# Mutations in a minibinder against a DUF1566 domain

The target was a DUF1566 domain-containing protein from Pseudomonadota, possibly a single domain of the full protein. Its site was a largely hydrophobic surface of loops, strands and short helices, faced by a three-helix minibinder of 64 residues.

Target sequence: MQIGEIRETLIVARRHWNDTGVDMVAGGSYHIVNTGSWWDLFIRTDADGYDSVLSQRLFETQRRVPQAKWFAAIGTIGENDTTAFVIGRELRWSASESGRLFAYANDVYGFYFNNFGRITMRIERIR

Starting binder sequence: SKLEELAREFAKIIIEMREKDLSYDEIGEVLAKMKKKNKKEVTDERFAEFLLLLEKQYNELIAQ

Binder helices 1 and 2 lay against target W39, L41, F42 and F116, while helix 3 ran from target S55 past F59 and F111 to F113. All structures and outcomes here were computed, not measured, and real binding may differ. Each variant was made from, and compared with, the best design so far, called the parent sequence.

## F47Y and N59Y

With F47Y and N59Y, the binder was predicted to bind more tightly. In helix 3, Y47 kept the phenylalanine's contacts with target F42, V53, S55 and Q56, and reached L41 in place of I43. Y59 rested on target F113, where the asparagine had found no steady partner. Either ring could have contributed, and both entered the parent sequence.

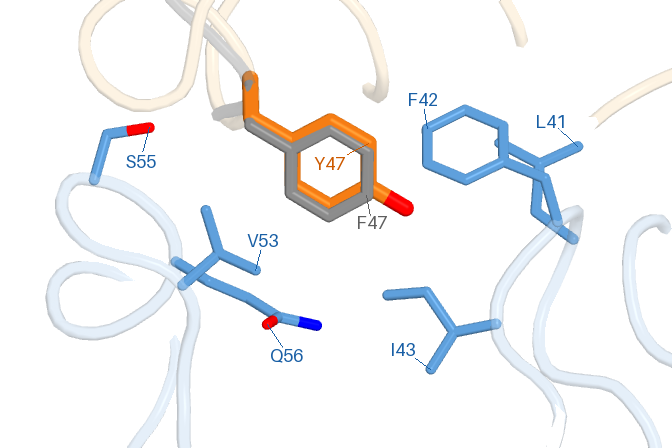
F47Y, with the old side chain in gray, the new in orange, and target L41, F42, I43, V53, S55 and Q56 in blue. The close-ups each come from a single predicted structure, whose polar contacts are dashed; the discussion ignores those that don't recur across predictions.

## Y47F and L51Y

Combining Y47F with L51Y gave a much weaker predicted binder. F47 resumed its original contacts. Binder L51 had sat against target F59 and F111; the tyrosine left F59, met L41 and N114, and hydrogen-bonded to D40. The ring may have been too bulky, although the reversion could have shared the cost.

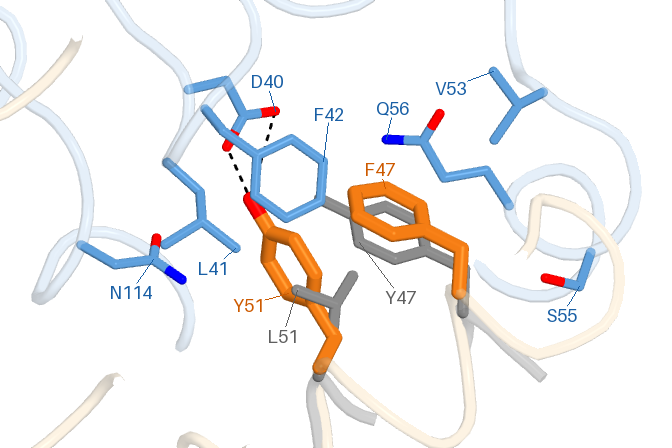
Y47F and L51Y with target D40, L41, F42, V53, S55, Q56 and N114.

## E55Q

The E55Q variant was expected to be a stronger binder. In helix 3, the glutamate had touched only target F113; glutamine added F111 and a hydrogen bond to the G110 backbone. A neutral amide can donate to a carbonyl and is easier to bury than a charge, which probably explained the gain. Q55 joined the parent sequence.

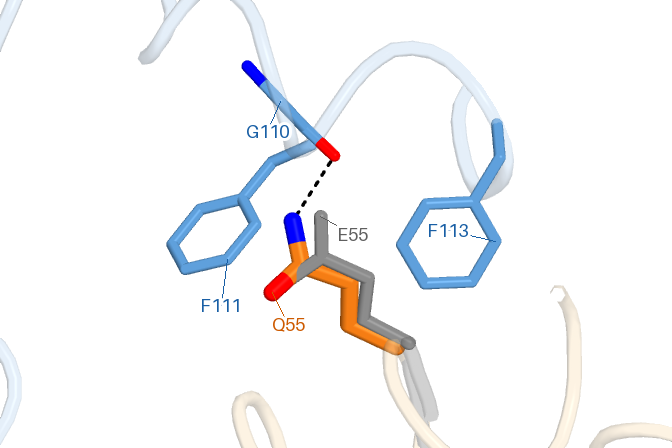
E55Q beside target G110, F111 and F113.

## Y24D and E45G

Y24D with E45G left predicted binding about the same. In helix 2, D24 lost the tyrosine's contact with target R118 but stayed on F116 and G117, hydrogen-bonding to the latter's backbone. In helix 3, G45 gave up target L54 yet kept its backbone bond to S55. Neither original side chain seemed essential, but the parent sequence was retained.

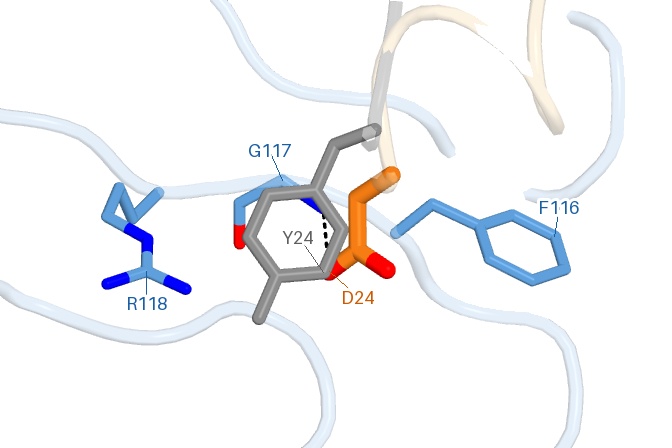
Y24D near target F116, G117 and R118.

## A32L and D44P

The variant carrying A32L and D44P was predicted to bind more weakly. Binder A32 had only grazed target W39 and F42, whereas leucine leaned on W39. At the start of helix 3, P44 preserved the aspartate's contacts with target V53 and S55. However, binder D25 and E29 lost target W39 and binder Y24 lost F116, suggesting that helix 2 had shifted.

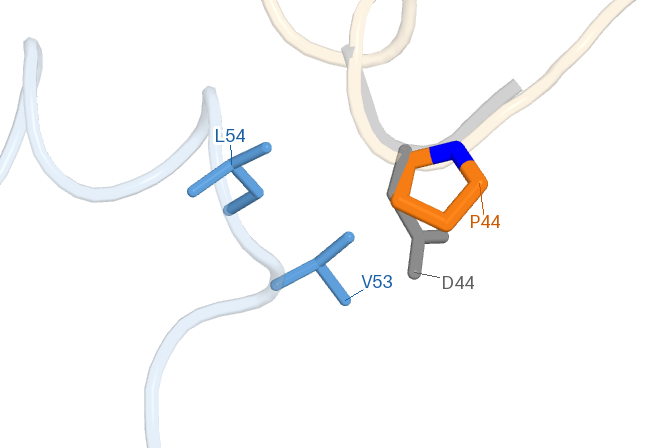
D44P beside target V53 and L54.

## A32L and E45G

Pairing A32L with E45G made little difference to predicted binding, and neither was kept. This time L32 settled on target F42, while G45 again lost target L54 and held S55. Leucine therefore appeared tolerable at 32, pointing to the proline in the preceding variant.

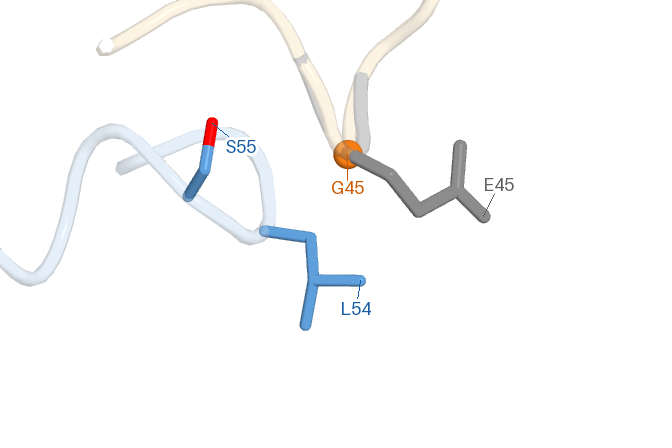
E45G with target L54 and S55.

## K35A

K35A was expected to bind about as well as the parent sequence, which stayed in place. Both lysine and alanine touched target F42 from helix 2, so the long charged side chain apparently added little.

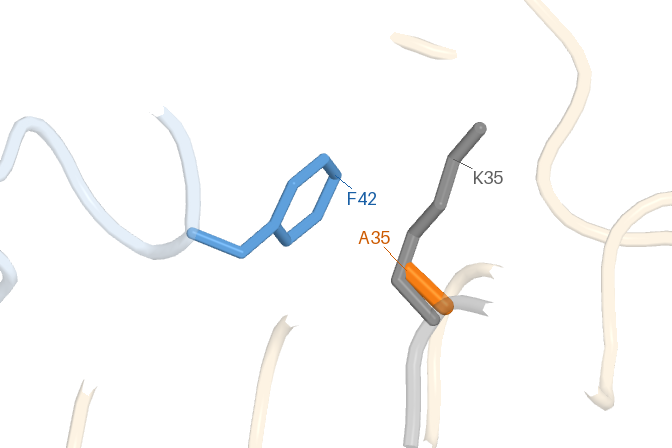
K35A against target F42.

## G28A

G28A weakened predicted binding. In helix 2, the glycine had lain just at the edge of contact with target W39, L41 and F42. Alanine pressed on W39, and binder D25 lost its hydrogen bond to that residue. Binder Y24 moved from target F116 and G117 to W39 and R44. Even a methyl group seemed enough to displace the helix.

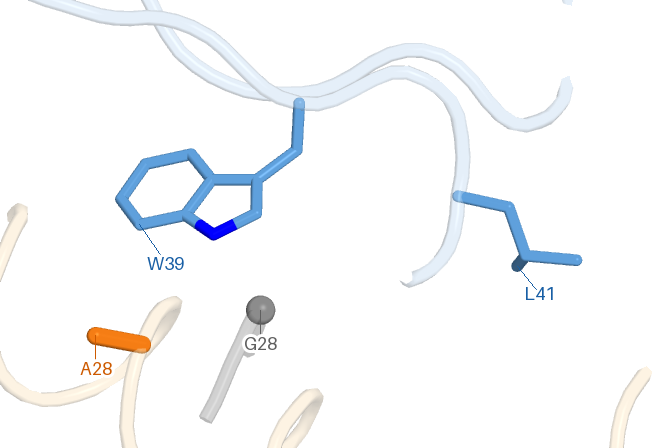
G28A facing target W39 and L41.

## Y24D and Y59N

Together, Y24D and Y59N were predicted to be roughly neutral and were not adopted. D24 again traded target R118 for a bond to the G117 backbone. N59 lost target F113, and binder Y58 lost its hydrogen bond to target R14. Unless D24 was compensating, the tyrosine at 59 contributed little.

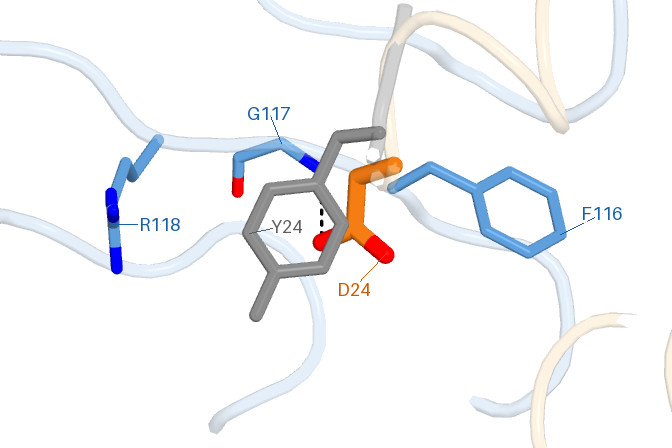
Y24D alongside target F116, G117 and R118.

## K35F and D44N

A weaker binder was expected from K35F with D44N. F35 touched target F42, as the lysine had, but binder F10 lost that contact. N44 kept its backbone bonds to target S55 while moving from V53 to L54, and binder Y47 also left V53. Crowding by the ring or loss of the charge could have been responsible.

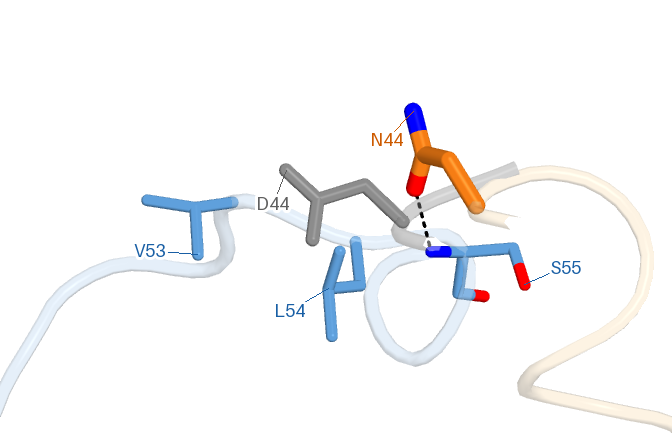
D44N with target V53, L54 and S55.

## D44P

On its own, D44P was predicted to bind more weakly. Proline moved from target V53 to L54 and, lacking an amide hydrogen, lost the bond between the two backbones at S55, though another hydrogen bond to S55 remained. Binder Y24 and D25 were again dislodged. Since that backbone bond had survived alongside A32L, the shared cause may have been removal of the aspartate, which often stabilizes the start of a helix.

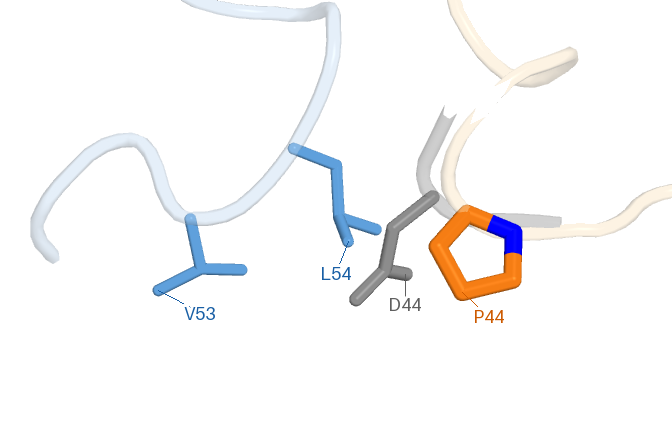
D44P near target V53 and L54.

## L31I and D44A

Predicted binding fell with L31I and D44A. In helix 2, L31 had bridged target L41 and F116; the β-branched isoleucine met W39 and F42 instead. A44 moved from target V53 to L54 but held S55. Binder Y24 and D25 lost their usual partners, and either mutation could have unsettled the fit.

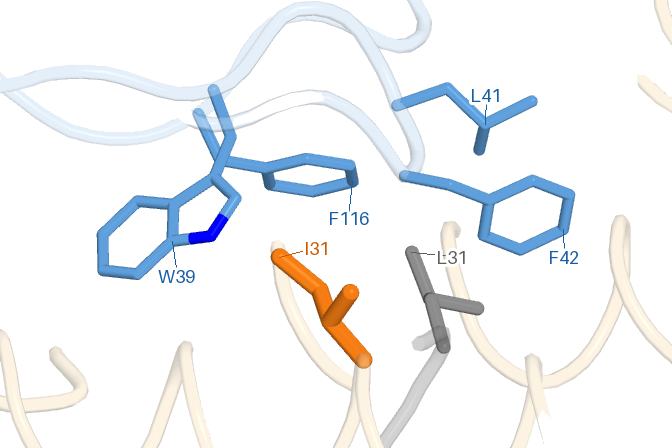
L31I among target W39, L41, F42 and F116.

## R18Y and L54Y

The R18Y and L54Y variant was expected to be a far weaker binder. In helix 1, Y18 removed a like-charge pairing with target R14 and hydrogen-bonded to it, but forfeited the arginine's bonds to the backbone of target F113 and N115. In helix 3, Y54 kept the leucine's contacts with target L41 and F113 and added N114, while binder L51 lost target F59. The lost bonds, the added bulk or both may have outweighed any relief of repulsion.

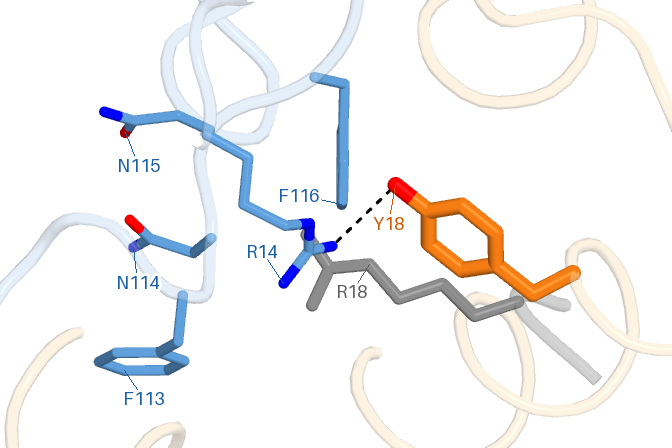
R18Y with target R14, F113, N114, N115 and F116.

## L51F

L51F alone was predicted to bind much more weakly. Phenylalanine retained target F59 and F111 and added L41, but binder E45 lost its bond to target S55 and binder Y47 left V53. The larger residue probably pried helix 3 from its seat, consistent with the L51Y variant.

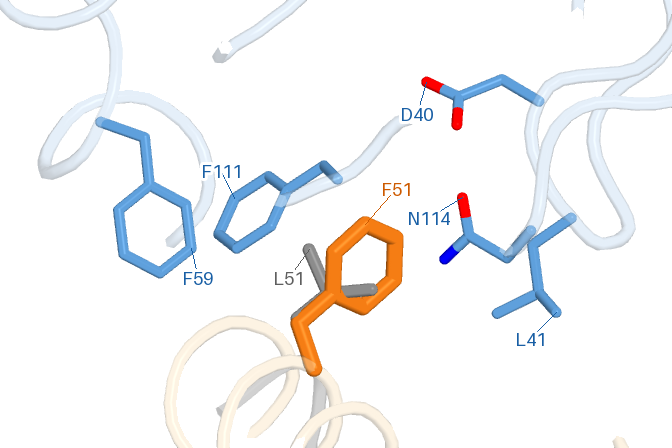
L51F amid target D40, L41, F59, F111 and N114.

## L31H and L51W

A large drop in predicted binding followed L31H with L51W. H31 kept target L41 and F116, added W39 and bonded to the L41 backbone. W51 extended beyond target F59 and F111 to Q56 and W70, while binder Y24 and D25 were displaced. Oversizing position 51 was again plausible, though the polar histidine may also have hurt.

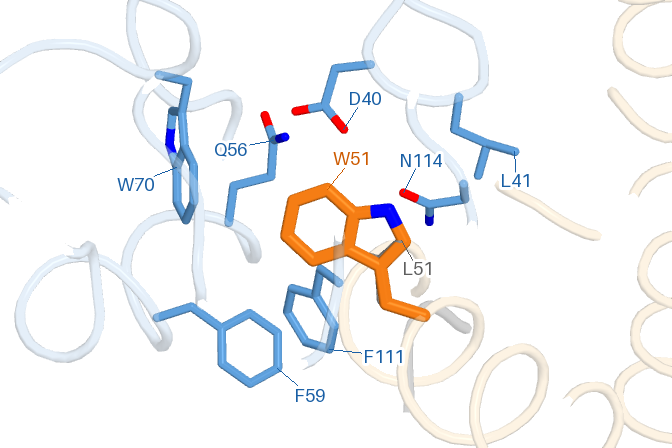
L51W among target D40, L41, Q56, F59, W70, F111 and N114.

## L31S and A48V

With L31S and A48V, the design was expected to be a much weaker binder. S31 exchanged the leucine's packing on target L41 and F116 for W39 and F42, bonding to the L41 backbone. In helix 3, V48 added target Q56 to the alanine's contacts with S55 and F59. Binder D25 and E29 lost target W39. Lost hydrophobic packing at 31 and crowding at 48 were both possible causes.

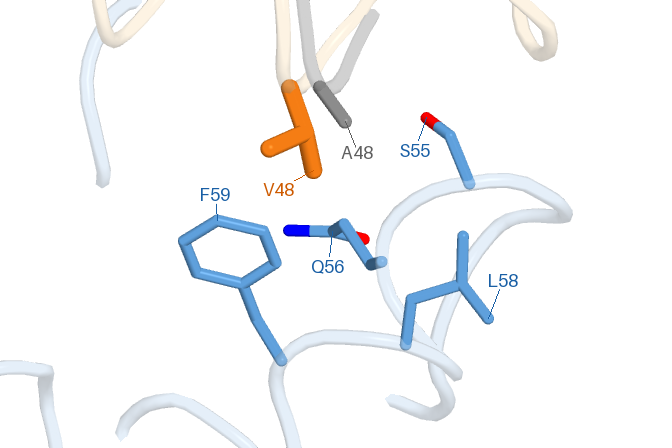
A48V beside target S55, Q56, L58 and F59.

## G28K

G28K was predicted to bind far more weakly, and the binder could not be placed reliably on the target. Its contacts were therefore unknown, but a long charged side chain presumably could not fit where glycine had approached target W39, L41 and F42.

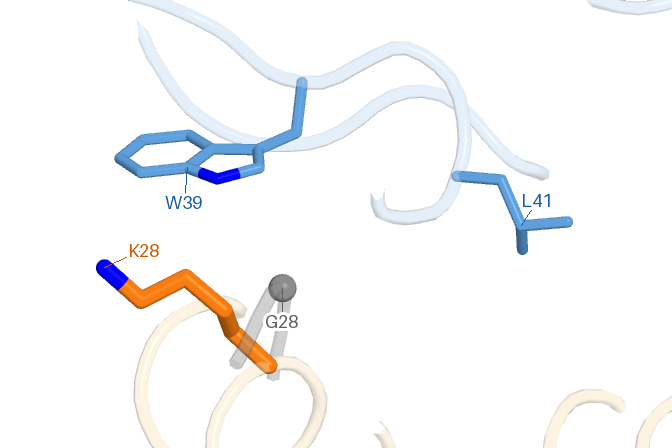
G28K with target W39 and L41.

## Y59I

Y59I yielded a weaker predicted binder. Near the end of helix 3, isoleucine lost the tyrosine's contact with target F113 and found no lasting replacement. Asparagine had lacked that contact too, without evident cost alongside Y24D, so the contacts did not fully explain this result.

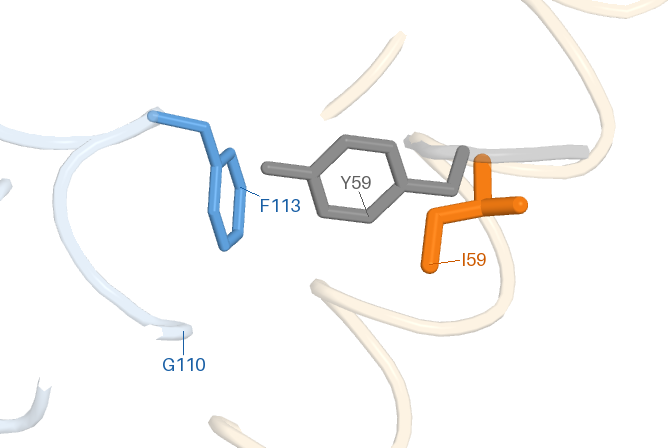
Y59I near target G110 and F113.

## The final design

The best design carried F47Y, E55Q and N59Y. It was predicted to bind much more tightly than the starting design, with a confidently modelled interface.

Final binder sequence: SKLEELAREFAKIIIEMREKDLSYDEIGEVLAKMKKKNKKEVTDERYAEFLLLLQKQYYELIAQ

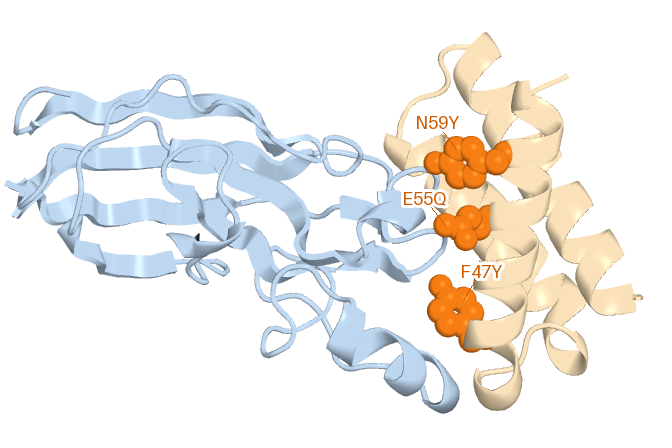
The final complex, with the target in pale blue, the binder in pale orange and the side chains that differ from the start as orange spheres.

## What the target wants from a binder

The predictions favored a close hydrophobic fit secured by hydrogen bonds involving backbone atoms. In binder helix 3, this meant an aromatic residue at 47 against target L41, F42 and V53, leucine at 51 between target F59 and F111, and a neutral amide at 55 reaching target G110. Aspartate was preferred at 44, where the helix met target S55. Tyrosine at 59 was preferable to isoleucine, although its advantage over asparagine was uncertain.

In helix 2, the predictions favored glycine at 28, facing target W39. They also supported keeping binder R18, L31, A48 and L54, though these were only mutated in pairs. Binder positions 24, 32 and 45 tolerated the substitutions tried in at least one pairing, and 35 accepted alanine.

The clearest things to avoid were a side chain at 28, an aromatic ring at 51 and proline at 44. Extra contacts from larger residues often accompanied weaker predicted binding, apparently because they disturbed the fit elsewhere.